The target is a bacterial prevent-host-death protein.

Target sequence: MTHLPANELKTKGIAAIEAALEHSPEAIVTVRGKDRFVVMEIEHYHYLRECELEAALSETEADLANGRVSRDSPEEHMKRIKARI

Starting minibinder sequence: SKTVKEKAEELVEEVQKYIDENDLTDEDKTVLRELGQAQKTLIIDANEEHGVTDGALLAQLVLSFIDKHIKPSGVNYEKPLDIMFMLLKKVFLN

Computed backbone of the complex, before any changes:
């Protein structure tokens, strides 16, 4: 995992990000030695989002296969979803 | 009578029709398209792999998927979710 000190980003700008990502799909921005942010190309972010979506689909299918299905009305379920966002 | 697969395809078609007929942001369109395709995949898999034919159960599976996928964040999902639920009811809950 490539680390990118925030001071290097401050002094070199985008070039620091491009250099950090040259050999790694992700880079960790550190602030005073603490891991604070992750930077990646937008295409890698989209790939991770697709992986997360596929995991949610797989979990839903596993719940179905094991009889773990919500007994709420669809309206009650949607209210809970909206309360969290 | 429509098959489950035909209803899943109808859902995606209804999403695209709504996008075409309404003035939505690019972010809202992207969310709607992603949710529509994922729902189609889930519905078809539930029918073909698990034999699910009940519309209410299919709708609940979609909501369970959405519940797992949507995270508390700065992204505003409220409008796309409202639209998606409206279309889901139209196609599967009557």
């Amino acid at each position: 995992m490539t680390h990118l000190p925030a001071n290097e980003l401050k002094t070199k700008g985008i070039a620091a990000i491009e250099a950090a990502l040259e050999h790694s799909p992700e880079a960790i921005v550190t602030v005073r030695g603490k891991d604070r942010f992750v930077v990646m190309e937008i295409e890698h972010y989209h790939y991770l989002r697709e992986c997360e979506l596929e995991a949610a689909l797989s979990e839903t299918e596993a719940d179905l296969a094991n009889g773990r299905v919500s007994r709420d009305s669809p309206e009650e379920h949607m209210k809970r979803i909206k309360a969290r966002i | 009578s429509k098959t489950v697969k035909e209803k899943a395809e109808e859902l995606v078609e209804e999403v695209q029709k709504y996008i075409d007929e309404n003035d939505l942001t690019d972010e809202d369109k992207t969310v709607l398209r992603e949710l529509g395709q994922a729902q189609k995949t889930l519905i078809i898999d539930a029918n073909e792999e698990h034999g699910v034919t009940d519309g209410a159960l299919l709708a609940q599976l979609v909501l369970s998927f959405i519940d797992k996928h949507i995270k508390p964040s700065g992204v505003n999902y409220e409008k796309p979710l409202d639209i998606m639920f409206m279309l889901l009811k139209k196609v599967f809950l009557n």

All structures and binding outcomes here are computed predictions, and none has been tested by experiment.

The first round makes A38I/D67F. The binder's Ala38 rests against target Leu53, while its Asp67 touches target Ile81, hydrogen-bonds to His77 and forms a salt bridge with Arg84. How does predicted affinity change?

It falls sharply, so the starting design remains the baseline, the best design so far. The variant cannot be placed reliably on the target. Crowding by two larger side chains or loss of the salt bridge could be responsible.

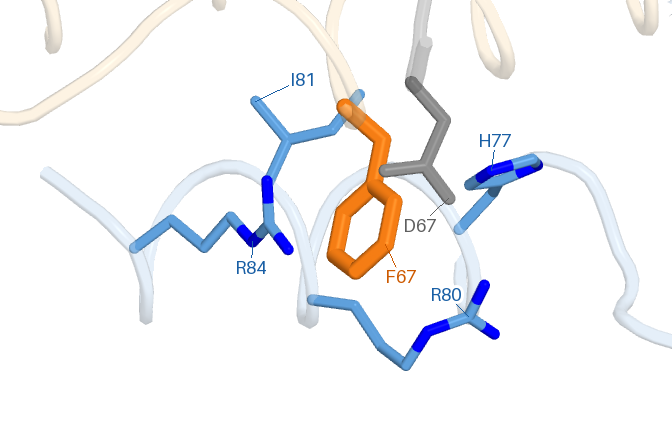
Binder mutation D67F, with the old side chain gray, the new one orange and target His77, Arg80, Ile81 and Arg84 blue. These views use one predicted model apiece and draw its polar contacts as dashes; only those that persist from model to model count as bonds in the text.

Next comes Q60N/H69F. The binder's Gln60 touches target Ser70 and hydrogen-bonds to His77 and the Asp72 backbone. Its His69 meets target Leu53 and hydrogen-bonds to Arg49. Does this pair make the modelled binder stick better?

Yes, predicted binding improves, and both mutations enter the baseline. Asn60 keeps those hydrogen bonds and adds contact with target Pro74, while Phe69 lies against target Arg49, Glu52 and Leu53. A snugger fit may outweigh the hydrogen bonds lost at binder positions 67 and 69, though neither mutation can be credited alone.

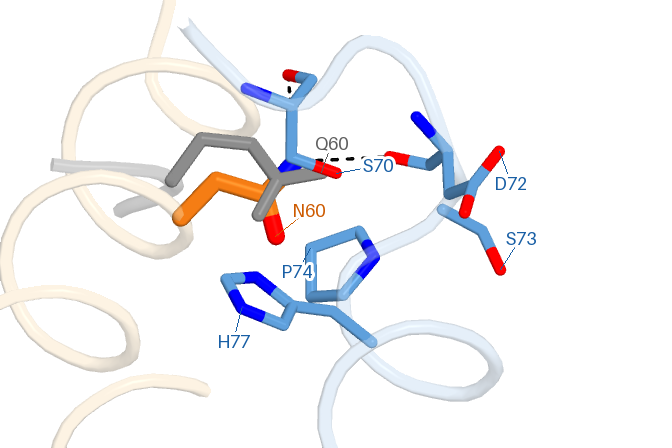
Q60N beside target Ser70, Asp72, Pro74 and His77.

The binder's Phe65, in its third helix, sits against target Leu53, Ala56, Leu57 and Thr60. How would F65M change the interaction?

It is predicted to strengthen it, and Met65 is carried forward. Methionine covers the same residues, while binder Glu27 and Thr30 now reach target His46 and binder Leu35 reaches target Leu53. A flexible hydrophobic chain may let the helices settle together better than a rigid ring does.

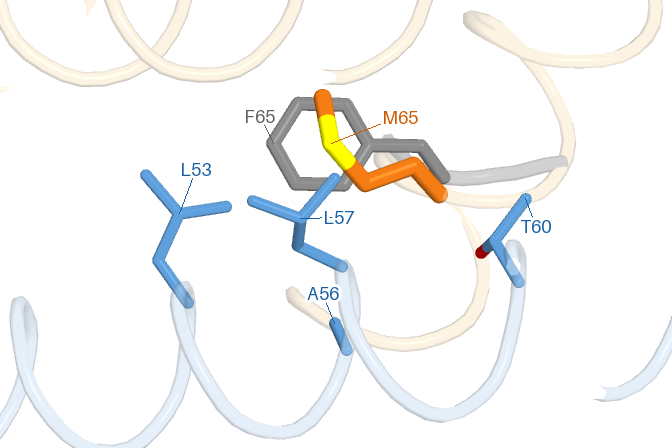
F65M facing target Leu53, Ala56, Leu57 and Thr60.

Now consider D45E/D67V. The binder's Asp45 lies near the like charge of target Glu61, and its Asp67 still touches target Ile81 and pairs with Arg84. Is the target expected to be held more firmly than by the baseline?

No, less firmly in the prediction, so the pair is dropped. Glu45 only grazes target Glu61, and Val67 keeps target Ile81 but loses the salt bridge. That loss is a plausible cause, although the two mutations are not separated.

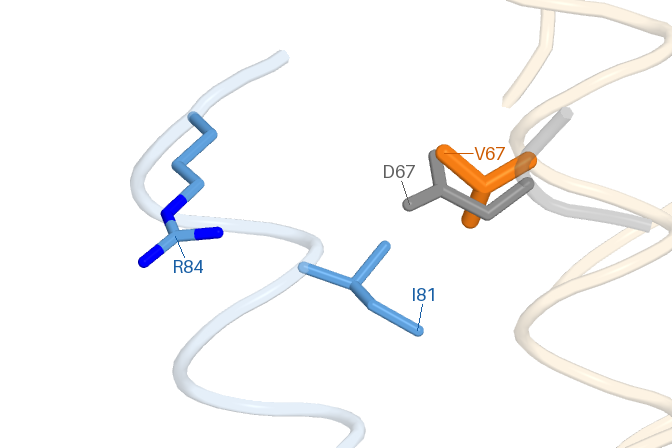
D67V near target Ile81 and Arg84.

E27S/D67M replaces the same aspartate along with binder Glu27, which hydrogen-bonds to target His46. What is the predicted effect on binding?

Negative, and the baseline stays. Ser27 has no lasting partner, while Met67 lies against target Ile81, Arg84 and Ile85. The added nonpolar contact apparently fails to repay the loss of a hydrogen bond and a salt bridge.

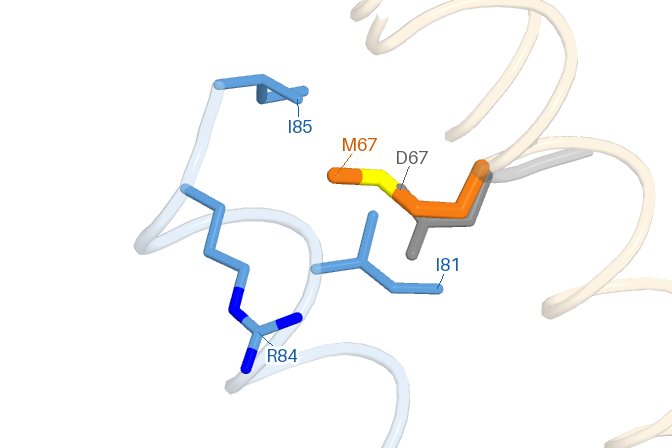
D67M with target Ile81, Arg84 and Ile85.

The binder's Ala56 touches target Pro74, and its loop residue Val75 just brushes target Ile85. What happens to predicted affinity with A56T/V75E?

It holds steady, and neither mutation is kept. Thr56 still meets target Pro74, and Glu75 finds no stable contact, which suggests that little depends on either exchange.

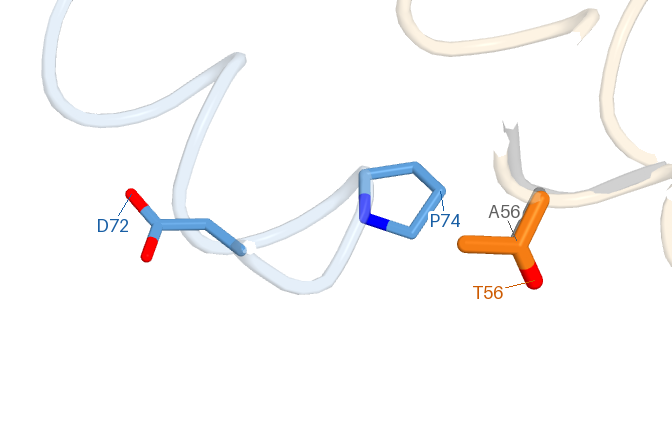
A56T next to target Asp72 and Pro74.

The binder's Pro72, in the third helix, makes no consistent contact with the target. Does P72I help the modelled binder stick?

Yes, predicted binding improves, and Ile72 joins the baseline. It lies against target Glu52, Ala55 and Ala56, and nearby contacts with target Arg49 rearrange. The small alanines probably leave room for a branched hydrophobic side chain, and removing proline may also steady the binder's helix.

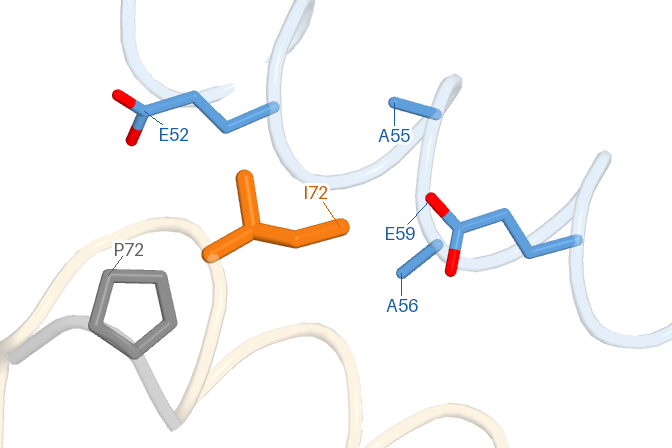
P72I by target Glu52, Ala55, Ala56 and Glu59, with the old binder laid onto the new pose.

The binder's Leu61 leans on target Leu64. How would L61S alter the interaction?

It likely wouldn't, according to the prediction, and the baseline keeps leucine. Ser61 only skims target Thr60 and Leu64, and binder His50 also loses that leucine. The contacts do not readily explain why this costs so little.

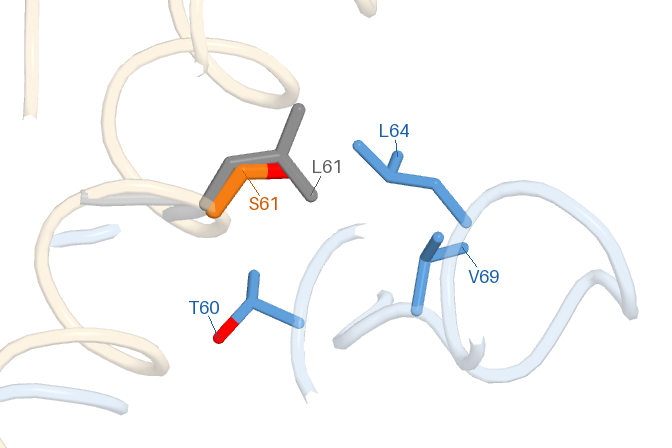
L61S near target Thr60, Leu64 and Val69.

Take A56L/E78Q next. The binder's Ala56 meets target Pro74, while its Glu78 touches target Ile85 and forms a salt bridge with Lys82. Does the model hold the target more firmly?

No, predicted binding is about as firm, and the baseline stands. Both new residues keep the same neighbours, but the salt bridge goes. Binder Asp82 also pairs with target Lys82, which may cushion the loss.

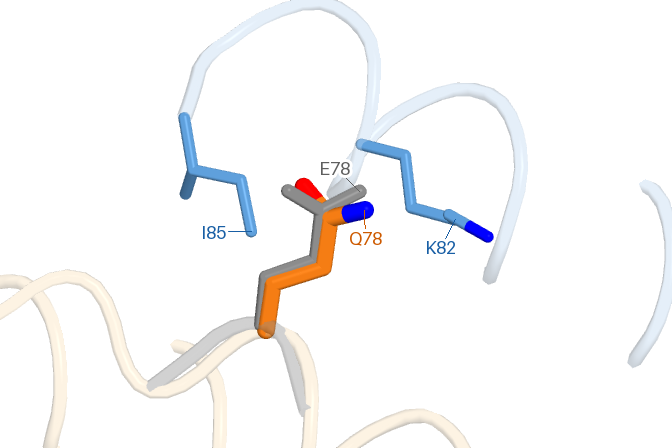
E78Q beside target Lys82 and Ile85.

I72R puts a charge where the binder's isoleucine covers target Glu52, Ala55 and Ala56. What verdict describes its predicted effect on binding?

Neutral, so isoleucine stays. Arg72 retains both target alanines and trades Glu52 for a salbridge-forming partner, Glu59. Since such different residues perform alike, covering the alanines or simply replacing proline may be what counts.

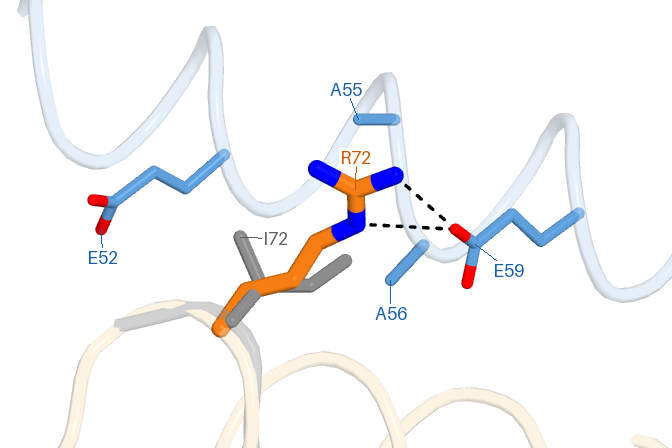
I72R facing target Glu52, Ala55, Ala56 and Glu59.

The binder's Lys71 lies against target Arg84, a like charge, and its Ser73 touches target Arg49 and makes a backbone hydrogen bond with it. Where does K71R/S73T take predicted affinity?

It stays level, and neither mutation is adopted. Arg71 leaves the two positive charges together. Thr73 gives up the hydrogen bond but adds contact with target Glu52, possibly an even trade.

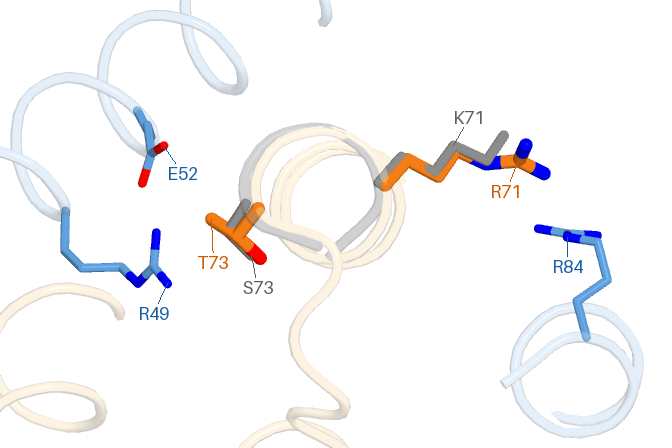
K71R/S73T with target Arg49, Glu52 and Arg84.

In the binder's fourth helix, Asp82 forms a salt bridge with target Lys82. Is D82E predicted to make the binder stick better?

No, computed binding stays roughly where it was, and aspartate remains. The longer Glu82 also reaches target Met78, but the charge pairing, which either acid supplies, is probably the main contribution.

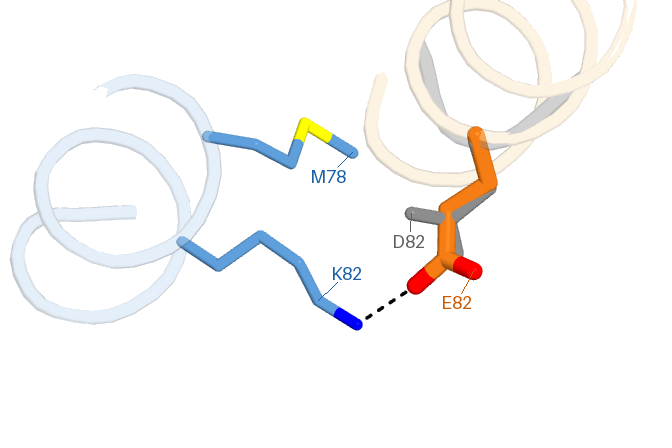
D82E alongside target Met78 and Lys82.

The binder's Glu34 sits against the like charge of target Glu50. Its Asn60 touches target Ser70 and Pro74 and hydrogen-bonds to Asp72 and His77. What would E34S/N60A do to the interaction?

The prediction shows little change, so the baseline is retained. Ser34 hydrogen-bonds to target Glu50, while Ala60 scarcely reaches the target. A gain may offset a loss, or both positions may be tolerant, and this round cannot tell which.

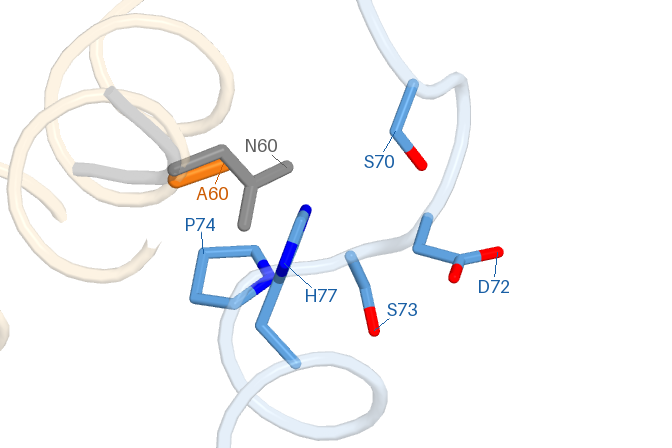
N60A near target Ser70, Asp72, Pro74 and His77.

S73T now appears alone, replacing the binder serine that contacts target Arg49. Should we expect the target to be bound more firmly?

No, just as firmly in the model, and serine stays. Thr73 again touches target Arg49 and Glu52 without the backbone hydrogen bond, suggesting that this bond is dispensable.

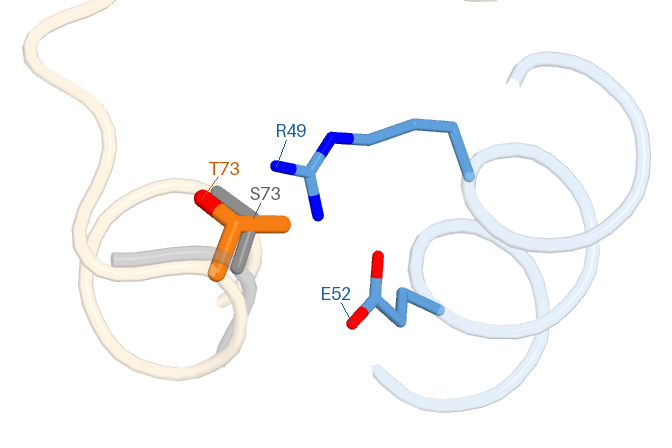
S73T beside target Arg49 and Glu52.

The binder's Thr30, in its second helix, rests on target His46. How does T30Q affect predicted binding?

Neutrally, and it is not carried forward. Gln30 meets the same target histidine, so the longer polar chain seems to add nothing useful.

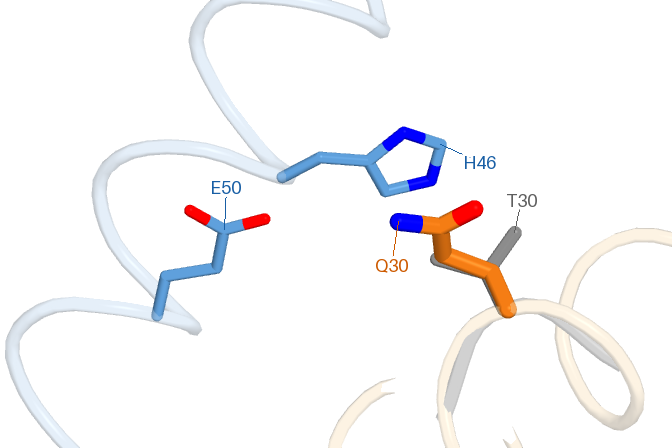
T30Q with target His46 and Glu50.

The binder's Leu63 contacts target Pro74, His77 and Met78. How does predicted affinity respond to L63R?

It falls steeply, and leucine is kept. Arg63 still touches target Pro74 and His77 but loses Met78. Binder Ala56 and Ala59 also part from target Pro74, and binder Asn60 from target Ser70. A long, charged side chain probably fits this largely nonpolar patch poorly and disturbs its neighbours.

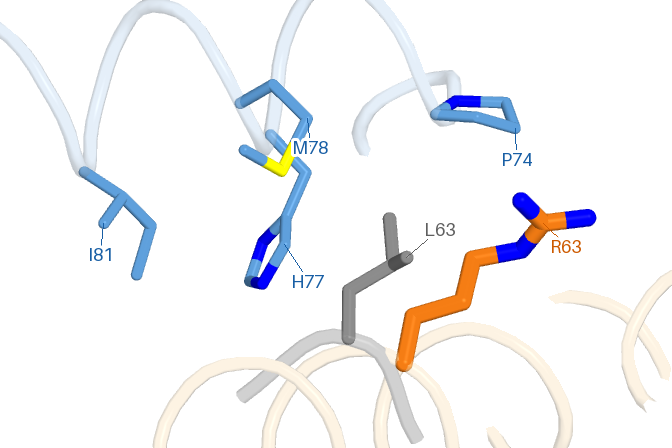
L63R among target Pro74, His77, Met78 and Ile81.

E34S by itself replaces the binder glutamate lying against target Glu50. Does the modelled binder stick any better?

No, predicted binding is about the same, and the baseline is unchanged. Ser34 swaps a like-charge contact for a hydrogen bond to target Glu50, perhaps to little effect because water already screens the charges. This suggests that N60A carried no large hidden cost in the earlier pair.

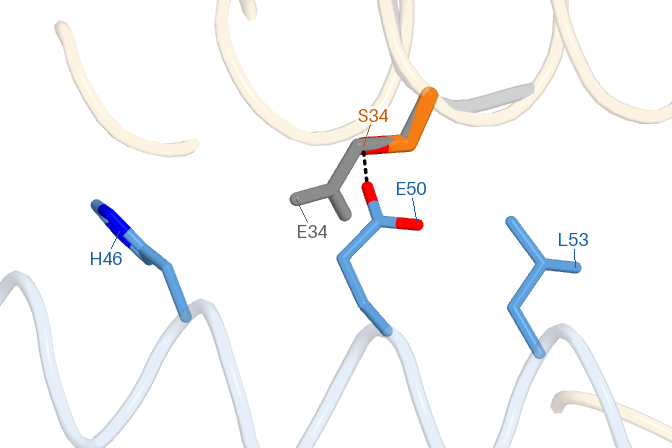
E34S near target His46, Glu50 and Leu53.

The binder's Leu57 touches target Val69. How would L57W affect the interaction?

It is expected to leave it much as it is, so leucine remains. Trp57 reaches target Leu64 as well as Val69, but extra coverage of this patch appears to bring little.

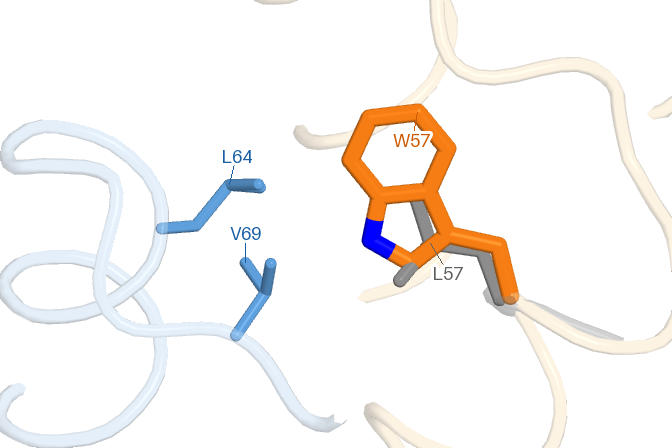
L57W facing target Leu64 and Val69.

N60V/S64L replaces binder Asn60, which hydrogen-bonds to target Asp72 and His77, and binder Ser64, which lightly brushes target Thr60 and His77. Is the predicted hold on the target firmer?

No, it is about as firm, and the pair is set aside. Val60 touches target Pro74 and His77, and the binder's new Leu64 meets that histidine too. Nonpolar contact may replace the hydrogen bonds, or those bonds may matter little, as the alanine variant also suggests.

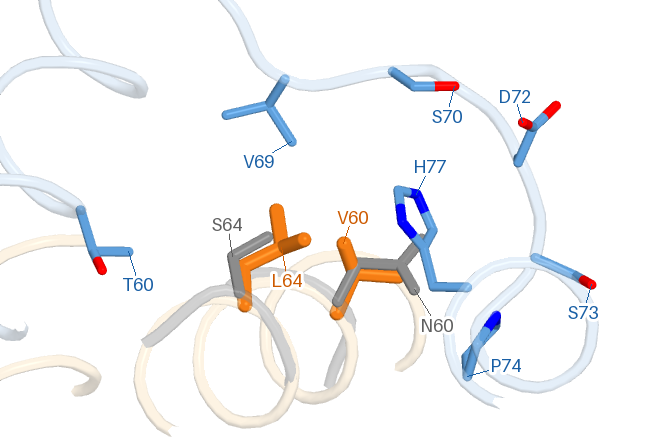
N60V/S64L with target Thr60, Val69, Asp72, Pro74 and His77.

The best design overall carries Q60N/F65M/H69F/P72I. It is predicted to bind far better than the starting design, and its interface is modelled with confidence.

Final sequence: SKTVKEKAEELVEEVQKYIDENDLTDEDKTVLRELGQAQKTLIIDANEEHGVTDGALLANLVLSMIDKFIKISGVNYEKPLDIMFMLLKKVFLN

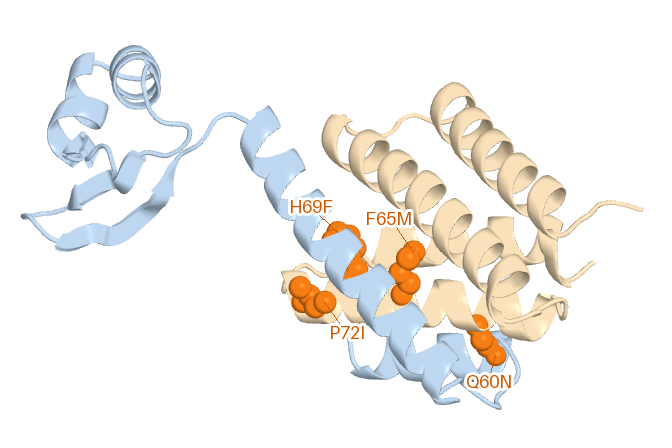
The whole final complex, with the target pale blue, the binder pale orange and the side chains that differ from the start as orange spheres.

The predictions favor a binder whose third helix lays hydrophobic side chains on two parts of the target. One is the target helix around Leu53 and Ala56. It prefers flexible methionine to phenylalanine at binder position 65, and isoleucine or arginine to proline at 72. Binder Phe69 sits here too, though its predicted benefit is seen only together with Asn60. The other is the patch of target Pro74, His77 and Met78, where binder position 63 is best kept nonpolar, as leucine.

The predictions also favor keeping binder Asp67 opposite target Arg84: every variant replacing it fares worse, though each carries a second mutation. Binder positions 30, 34, 57, 61, 73 and 82 tolerate the substitutions tried, and extra contacts there bring no clear predicted gain. The changes to avoid are arginine at 63, hydrophobic replacements for the acid at 67, and especially added bulk at 38 and 67 together.